# Side-chain variation in a minibinder against a bacterial RES domain-containing protein

A surface built largely from loops poses an awkward chemical problem. At this site on a bacterial RES domain-containing protein, prolines and aromatic rings lie among charged side chains and backbone polar groups, so a partner must cover nonpolar surface without burying polar atoms unpaired. Variants of a 93-residue helical minibinder were compared against it. All structures and outcomes were computed rather than measured, with each effect judged by comparing predicted interfaces.

Target sequence: MFRVFPWIRSARRRGPGHPLFTAPIQGAGRVDNPEHYPTVYASDSPAGAIAEAFGNHAIWSPQLLQGPPDLPGSVRALVALDAKKIEVLDLDDARELVRRELRPSAVVTRERAVTQRWALEAFREKRWGGVRWWSYYDPRWGSFGVWHWSNLHALEIAPLTPEHPALVEAASVLSRPWKDRCL

Starting binder: MSIYEQAKKALKQAENSTPPFYLYEFQAVMRKAVDKLPDDEAKEIFKKSKKKLKKAIKKFKDSGKLSEAQYQQHLRILKGMEYQFKYHLKEMK

Structure prediction before any mutation:
């Protein structure tokens, strides 16, 4: 799994600026159920992770690579996550959709009440550490929401740069223009 | 520094700081306490620390350092930390 996150090199394990930090306020995310579990989001590819982080911006620029103001000293970075110990419910599997009477349109809907509901149902089965669906930006990319993130392990972390191959790939796939200067 | 001392340091920083960032530092320390301490000890530290943090946040509001909206945001952050703390206790068995 791969994740884009605001990185502070000296961050405490699972604290602010760590790749496995979960903000105390969640609820806006597709599979968020903060009263039941914290969620870590990831992709099956580096480009997919970058698209998830920046895809809501119509124009990309070096300013996007800065960390958010509420995490001073952070920079946007890419982490590889070892997820070998996590079983996920795969909603890109047609057999799971048929078994659950779940339409593909309900998996990719923008209605968070719908997506958060099937995620909570999966959590309550007590056999999944997370859920997988396909990315809004490119259906070849798998998206993950993980609530058993104590079994995720951070591997290599690298700061994002404009020249990073995965960022160039994501910008190309999404047809995002790149502005070299932000005044 | 022990986990208990780290929790006390994070609480002291909350009393001397207005940005919500100090609450995230306390969250990180409490996650570490769940990993390393018996459940009843971690619960007691969290209960005492939450009470002190609520009092400090109220003091900041009453002194004019926080608006009503900021005050409510800090309380929502504490509630979110409590949900995550309870979750981590269940998952770290």
């Amino acid at each position: 799994m791969f994740r884009v996150f605001p990185w502070i090199r000296s961050a405490r394990r699972r604290g602010p600026g760590h790749p496995l930090f979960t903000a105390p306020i969640q609820g806006a995310g597709r599979v968020d159920n903060p009263e039941h579990y914290p969620t870590v989001y990831a992709s099956d590819s580096p480009a997919g992770a970058i698209a998830e982080a920046f895809g809501n911006h119509a124009i990309w620029s070096p300013q996007l690579l800065q960390g958010p103001p509420d995490l001073p000293g952070s920079v946007r970075a890419l982490v590889a996550l070892d997820a070998k110990k996590i079983e996920v419910l795969d909603l890109d599997d047609a057999r799971e959709l048929v078994r659950r009477e779940l339409r593909p349109s309900a998996v990719v809907t923008r209605e968070r009440a719908v997506t958060q509901r099937w995620a909570l149902e999966a959590f309550r089965e007590k056999r999944w550490g997370g859920v997988r669906w396909w990315s809004y930006y490119d259906p070849r990319w798998g998206s993950f929401g993980v609530w058993h993130w104590s079994n995720l392990h951070a591997l290599e972390i690298a700061p994002l740069t404009p020249e990073h191959p995965a960022l160039v790939e994501a910008a190309s796939v999404l047809s995002r223009p790149w502005k070299d200067r932000c005044l | 520094m022990s986990i208990y001392e780290q929790a006390k340091k994070a609480l002291k920083q909350a009393e001397n700081s207005t940005p919500p960032f100090y609450l995230y530092e306390f969250q990180a320390v409490m996650r570490k306490a769940v990993d390393k301490l018996p459940d009843d000890e971690a619960k007691e530290i969290f209960k005492k620390s939450k009470k002190k943090l609520k009092k400090a946040i109220k003091k900041f509001k009453d002194s004019g350092k926080l608006s009503e909206a900021q005050y409510q945001q800090h309380l929502r952050i504490l509630k979110g930390m409590e949900y995550q703390f309870k979750y981590h206790l269940k998952e770290m068995k």

Each step introduced mutations into the baseline, meaning the best design up to that point. The model could not place the starting binder on the target with confidence.

## 1. Y24F/V29A

The Y24F/V29A variant underperformed the starting design in silico. Both mutations trimmed binder helix 2, removing a hydroxyl at position 24 and two methyl groups at position 29. Neither design had a reliable pose, so contacts could not explain the difference, and the baseline stood.

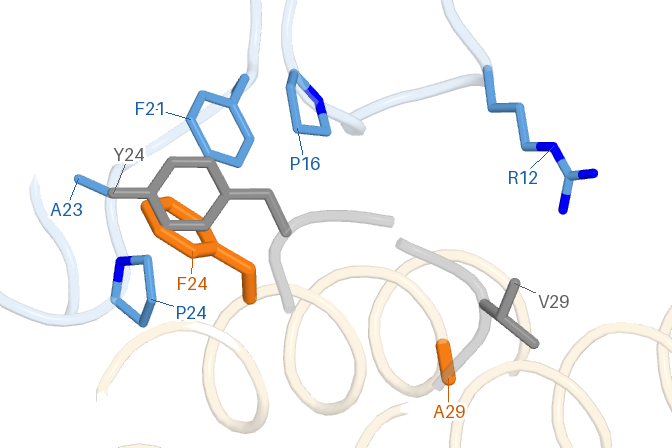
Y24F/V29A near target Arg12, Pro16, Phe21 and Pro24, with old side chains in gray, new ones in orange and target residues in blue. Throughout, dashed lines are the polar contacts of just the one model drawn; a bond that most other predictions lack is treated as absent in the text.

## 2. R31L/M81I

With R31L/M81I, the design was far more likely to bind, by the model. A defined pose emerged, in which Leu31 on helix 2 rested against target Trp149 and Ile81 on helix 4 against target Pro24. Branched hydrocarbon side chains plausibly suited these rings better than a charged arginine and a flexible methionine, although their separate contributions were not resolved. This variant became the baseline.

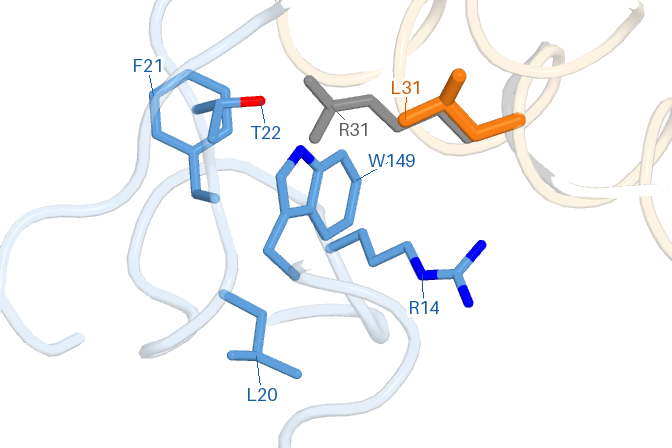
R31L beside target Arg14, Phe21, Thr22 and Trp149.

## 3. D35L/M92Q

D35L/M92Q was predicted to be very harmful and was discarded. On helix 2, Leu35 could not replace the salt bridge from Asp35 to target Arg14. Loop residue 92 exchanged packing against target His148 and Ser150 for a hydrogen bond to that serine. The pose shifted, and contacts with target Arg12, Asp70 and Lys126 disappeared, suggesting that an anchor had been released.

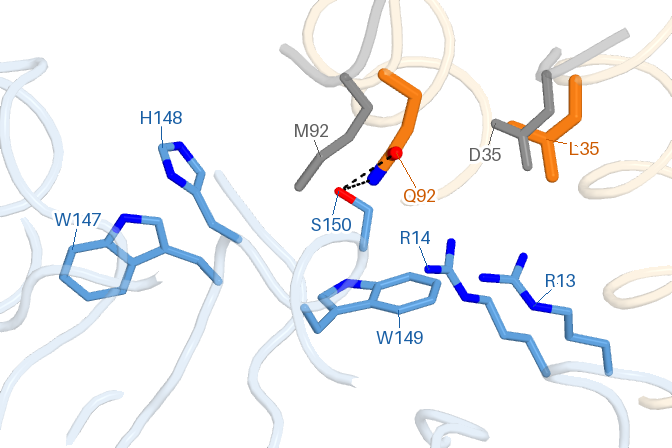
D35L/M92Q with target Arg14, His148, Trp149 and Ser150.

## 4. V29E/G80M/Y87I

The V29E/G80M/Y87I design was expected to be a weaker binder than the baseline. Tyr87 on helix 4 had lain against target Tyr37, Pro38 and Phe123 and hydrogen-bonded to the backbone of target Trp147. The variant docked differently, with Ile87 on target Ala94 and Met80 on target Trp134 and Pro139, while position 29 still lacked a steady partner. Either losing the ring or enlarging Gly80, which had grazed target Pro24, might have displaced the binder.

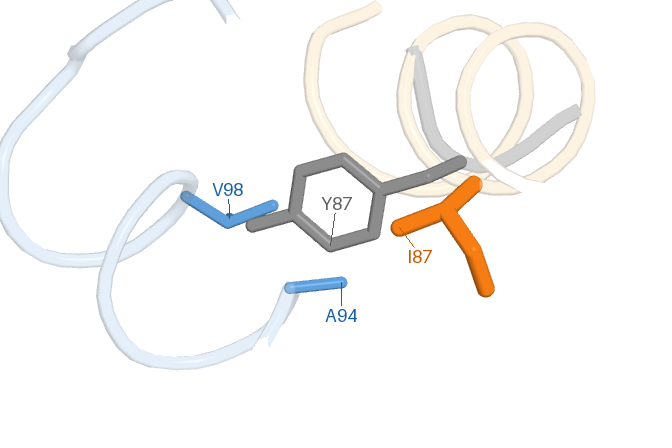
Y87I near target Ala94 and Val98, with the old binder laid onto the new pose.

## 5. Y24Q/H88M

Y24Q/H88M underperformed by a wide margin in silico. Binder Tyr24 had spanned target Pro16, Phe21, Pro24, Asp70 and Leu71, with a hydrogen bond to the aspartate. Glutamine reached only the first two, and binder Pro20 and Glu25 also lost packing. On helix 4, Met88 settled against target Trp149, which His88 had only brushed. The missing aromatic surface seemed the likelier cause.

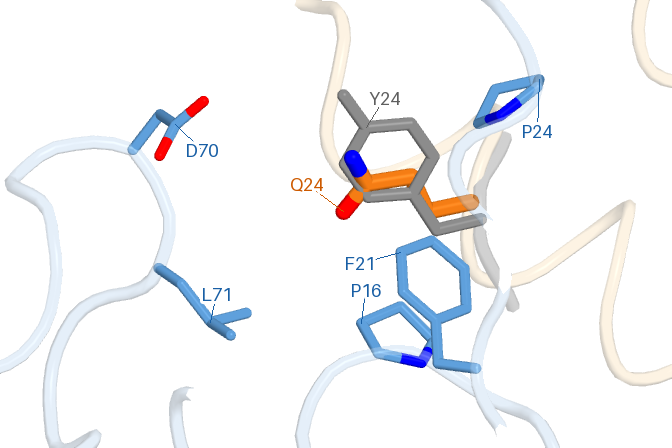
Y24Q among target Pro16, Phe21, Pro24, Asp70 and Leu71.

## 6. Q27E/Y87F

By the model, Q27E/Y87F made binding far less likely. Binder Gln27 and Tyr87 had hydrogen-bonded to the target backbone at Thr22 and Trp147, respectively, and the variant could no longer be placed reliably. Neither new side chain can donate a hydrogen bond, and glutamate may also have brought an unpaired charge into the interface. The baseline was retained.

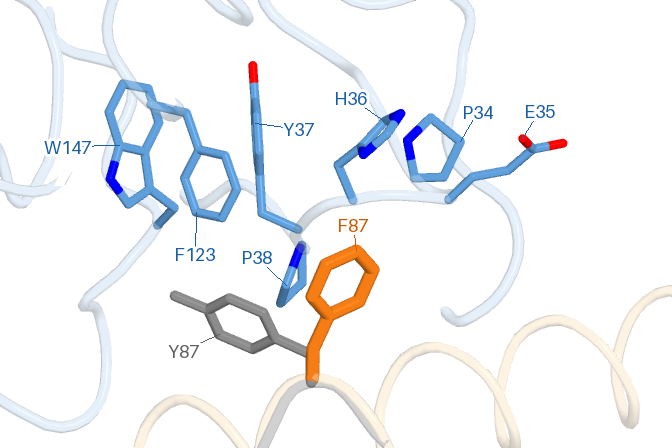
Y87F near target Tyr37, Pro38, Phe123 and Trp147, with the variant laid onto the earlier design's pose.

## 7. Y24V/G80D

The Y24V/G80D variant was predicted to bind much more weakly, and its pose was uncertain. Valine was probably too short to cover the target residues spanned by Tyr24, and it offered no hydrogen bond to target Asp70. Asp80 added bulk and charge where glycine had approached the nonpolar ring of target Pro24, so either mutation could have been responsible.

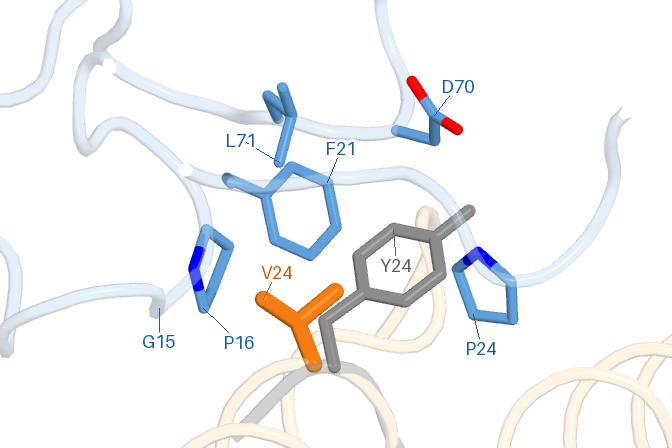
Y24V near target Pro16, Phe21, Asp70 and Leu71, with the variant superimposed on the earlier design's pose.

## 8. I77V/H88N/E91N

I77V/H88N/E91N, all on helix 4, gave what was expected to be a much weaker binder. Val77 still met target Pro24 and Ile25, and Asn88 remained marginally in touch with target Trp149. Neutral Asn91, however, gave up the salt bridge to target Lys126. Binder Asp35 also lost target Arg14, and Met92 lost target His148, so the damage may have reflected two broken charge pairs and looser packing.

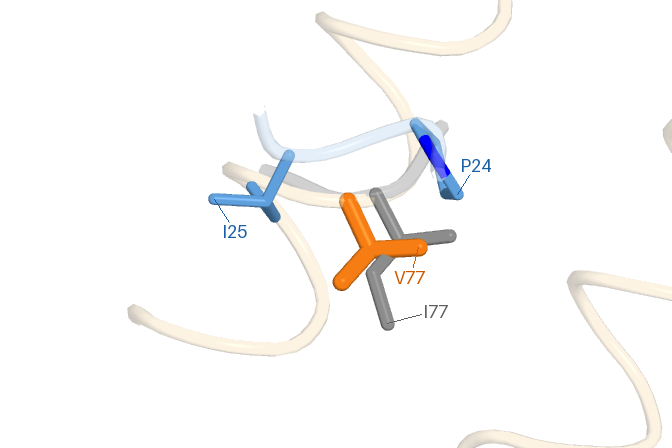
I77V against target Pro24 and Ile25.

## 9. E25W/Q27V/G80L

The model rated E25W/Q27V/G80L as very harmful and found no dependable pose. Binder Glu25 had paired with target Arg12 and leaned on target Pro16, while Gln27 had bonded to the backbone of target Thr22. Both polar groups were removed, and the bulky Trp25 or Leu80 may also have crowded the target's loops.

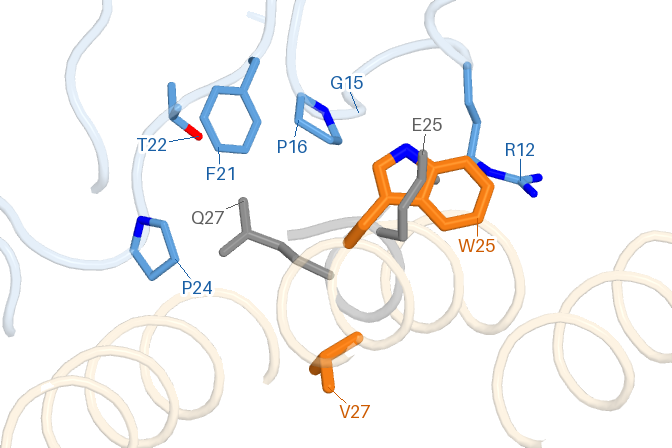
E25W/Q27V near target Arg12, Pro16 and Thr22, with the variant laid onto the earlier design's pose.

## 10. E25I/Q27L/Q73K

E25I/Q27L/Q73K outperformed the baseline in silico, and all three mutations were carried forward. Binder Ile25 kept contact with target Pro16 without the salt bridge to target Arg12, and Leu27 only skimmed target Thr22 and Pro24. On helix 4, Lys73 formed a salt bridge with target Asp70, where glutamine had lacked a partner.

Binder Phe21 and Arg76 gained packing on target Pro72 and Ile25, respectively, although Gln84 lost a hydrogen bond to target Thr22. The polar contacts of positions 25 and 27 were thus dispensable here, perhaps offset by the new charge pair and packing.

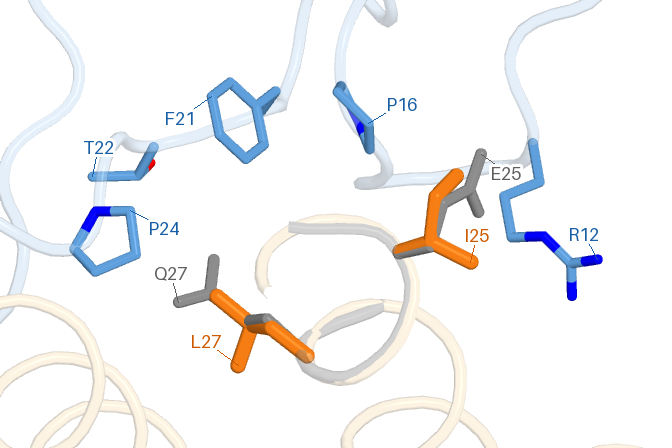
E25I/Q27L with target Arg12, Pro16, Thr22 and Pro24.

## 11. K32E/Y87F

The K32E/Y87F variant was predicted to bind more tightly and became the baseline. On helix 2, Lys32 had sat at the edge of like-charged target Arg14, whereas Glu32 formed a salt bridge with target Arg12, which also gained a hydrogen bond from binder Gln6. Phe87 lost the tyrosine's hydrogen bond but packed against target Trp147 and Trp149 as well as Tyr37, Pro38 and Phe123.

Since Y87F was also present in step 6, Q27E appeared the likelier culprit there, although the backgrounds differed.

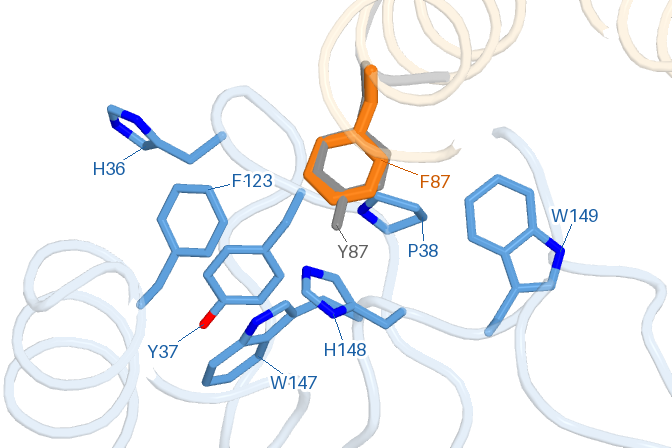
Y87F among target Tyr37, Pro38, Phe123, Trp147 and Trp149.

## 12. I25Y/L27Y

I25Y/L27Y left the design far less likely to bind, by the model. Tyr27 reached target Phe21 and Pro24, but Tyr25 lost the isoleucine's hold on target Pro16. Binder Phe21, Val29 and Gln84 also lost contacts with target Pro16, Arg12 and the Thr22 backbone, respectively. Two large rings on helix 2 probably disturbed the fit of their neighbours.

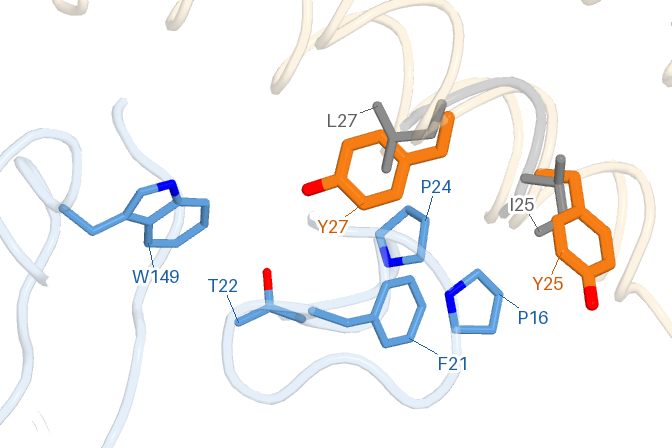
I25Y/L27Y beside target Pro16, Phe21, Thr22 and Pro24.

## 13. E91H/M92Q

E91H/M92Q was predicted to be harmless but no improvement, so the baseline stood. His91 lacked the salt bridge to target Lys126 and only grazed target Phe123. Gln92 kept packing on target His148 and Ser150 while adding hydrogen bonds to that serine and the backbone of target Trp147, which may have compensated. This tolerance pointed to D35L as the more probable liability in step 3.

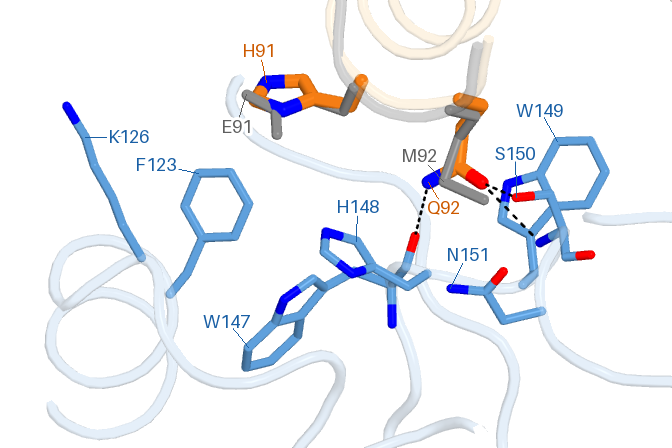
E91H/M92Q with target Phe123, Lys126, Trp147, His148 and Ser150.

## 14. P20H/I25S/R76M

In silico, P20H/I25S/R76M greatly underperformed the baseline. His20, like the proline, scarcely reached target Asp70, and Met76 preserved the arginine's packing on target Ile25. The small, polar Ser25 largely withdrew from target Pro16, but these modest changes did not fully explain so large a decline.

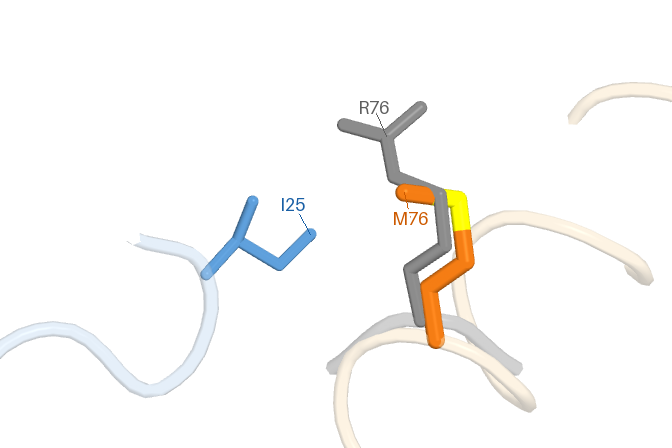
R76M against target Ile25.

## 15. F21M/Y83I

Weaker binding was predicted for F21M/Y83I. On helix 2, binder Phe21 had bridged target Pro16 and Leu71, whereas methionine held only the proline. On helix 4, Tyr83 had rested on target Glu35, while Ile83 merely brushed target Pro34. Both replacements apparently covered less of the target than the flat rings had.

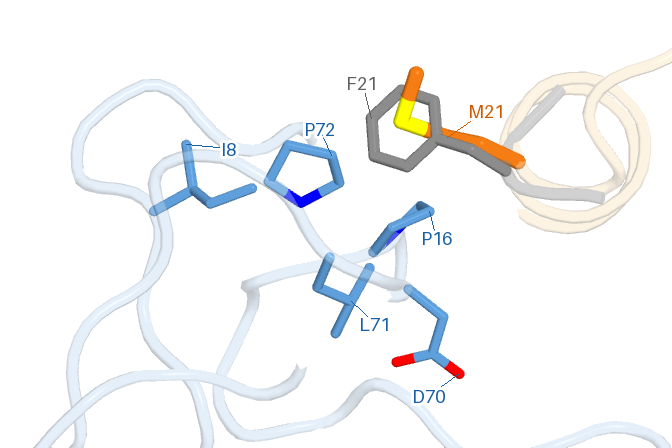
F21M near target Pro16, Leu71 and Pro72.

## 16. K73V/R76V/F87L

The K73V/R76V/F87L design was expected to be a far weaker binder. Val76 still met target Ile25, but Val73 lost the lysine's contact with target Asp70, already faint in this baseline. Leu87 retained target Tyr37 and Pro38 while losing Phe123, Trp147 and Trp149. Nearby, binder His88 lost its packing on target Trp149, and Glu91 its salt bridge. Hydrophobicity alone therefore seemed insufficient at position 87.

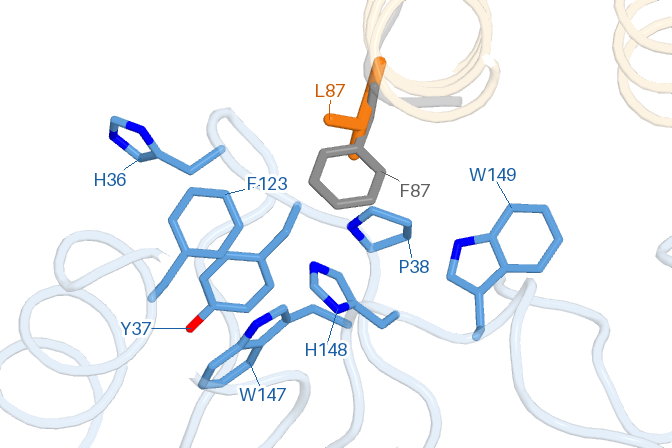
F87L among target Tyr37, Pro38, Phe123, Trp147 and Trp149.

## 17. R76L/Q84T/F87Q

R76L/Q84T/F87Q was predicted to be severely harmful. Leu76 maintained contact with target Ile25. Gln84 had hydrogen-bonded to the target backbone at Thr22 and Ala23, which the shorter threonine failed to do, and polar Gln87 kept only target Pro38. Binder Ile77, Glu91 and Met92 also lost contacts, consistent with a loosening along helix 4.

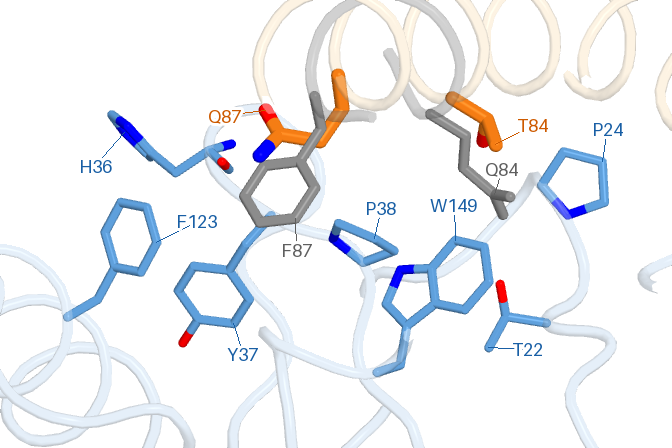
Q84T/F87Q with target Thr22, Pro24, Tyr37, Pro38 and Phe123.

## 18. Y24K/D35L/I77L

With Y24K/D35L/I77L, binding was far less likely, by the model, and no reliable pose remained. The mutations removed the broad ring of Tyr24, abolished the charge pairing Asp35 with target Arg14, and reshaped the side chain lying on target Pro24 and Ile25. The result echoed earlier losses at these positions without isolating any one of them.

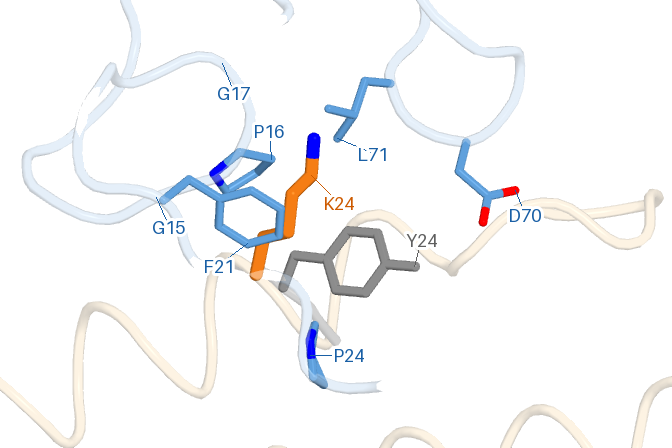
Y24K near target Pro16, Phe21, Pro24 and Asp70, with the variant laid onto the earlier design's pose.

## The resulting design and the preferences of the site

The best design was the baseline from step 11, carrying E25I/Q27L/R31L/K32E/Q73K/M81I/Y87F. It far outperformed the start in silico and had a confidently predicted interface.

Final binder: MSIYEQAKKALKQAENSTPPFYLYIFLAVMLEAVDKLPDDEAKEIFKKSKKKLKKAIKKFKDSGKLSEAQYQKHLRILKGIEYQFKFHLKEMK

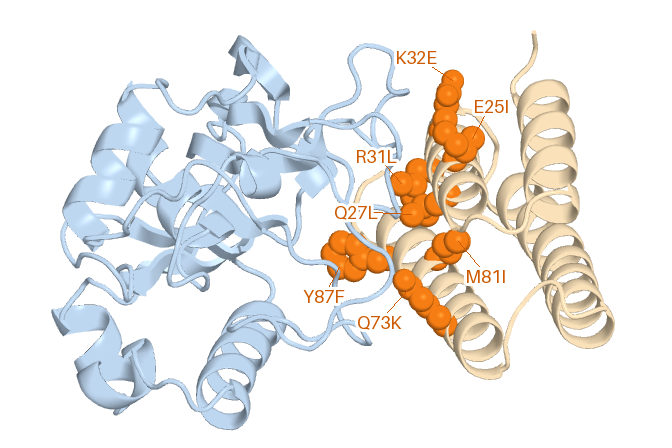
The whole final complex, with the target in pale blue, the binder in pale orange and side chains that differ from the start as orange spheres.

Because mutations were made in groups, preferences at single positions remained inferences. The predictions favored an interface carried by binder helices 2 and 4, each with an aromatic anchor. Tyr24 covered target Pro16, Phe21, Pro24 and Leu71 and bonded to target Asp70, while Phe87 occupied the target's aromatic cluster around Pro38. Around these, the favored design had rings at binder positions 21 and 83 and medium-sized aliphatic side chains at 25, 27, 31, 77 and 81.

Among polar contacts, the predictions favored acidic residues at binder positions 32 and 35, facing target Arg12 and Arg14, and a glutamine at 84 long enough to reach the target backbone. Binder positions 91 and 92 accepted either glutamate with methionine or histidine with glutamine. The model disfavored combinations that replaced either anchor with a nonaromatic residue, removed the acid at 35, put large rings at 25 and 27 or a charge at 27, or enlarged binder Gly80.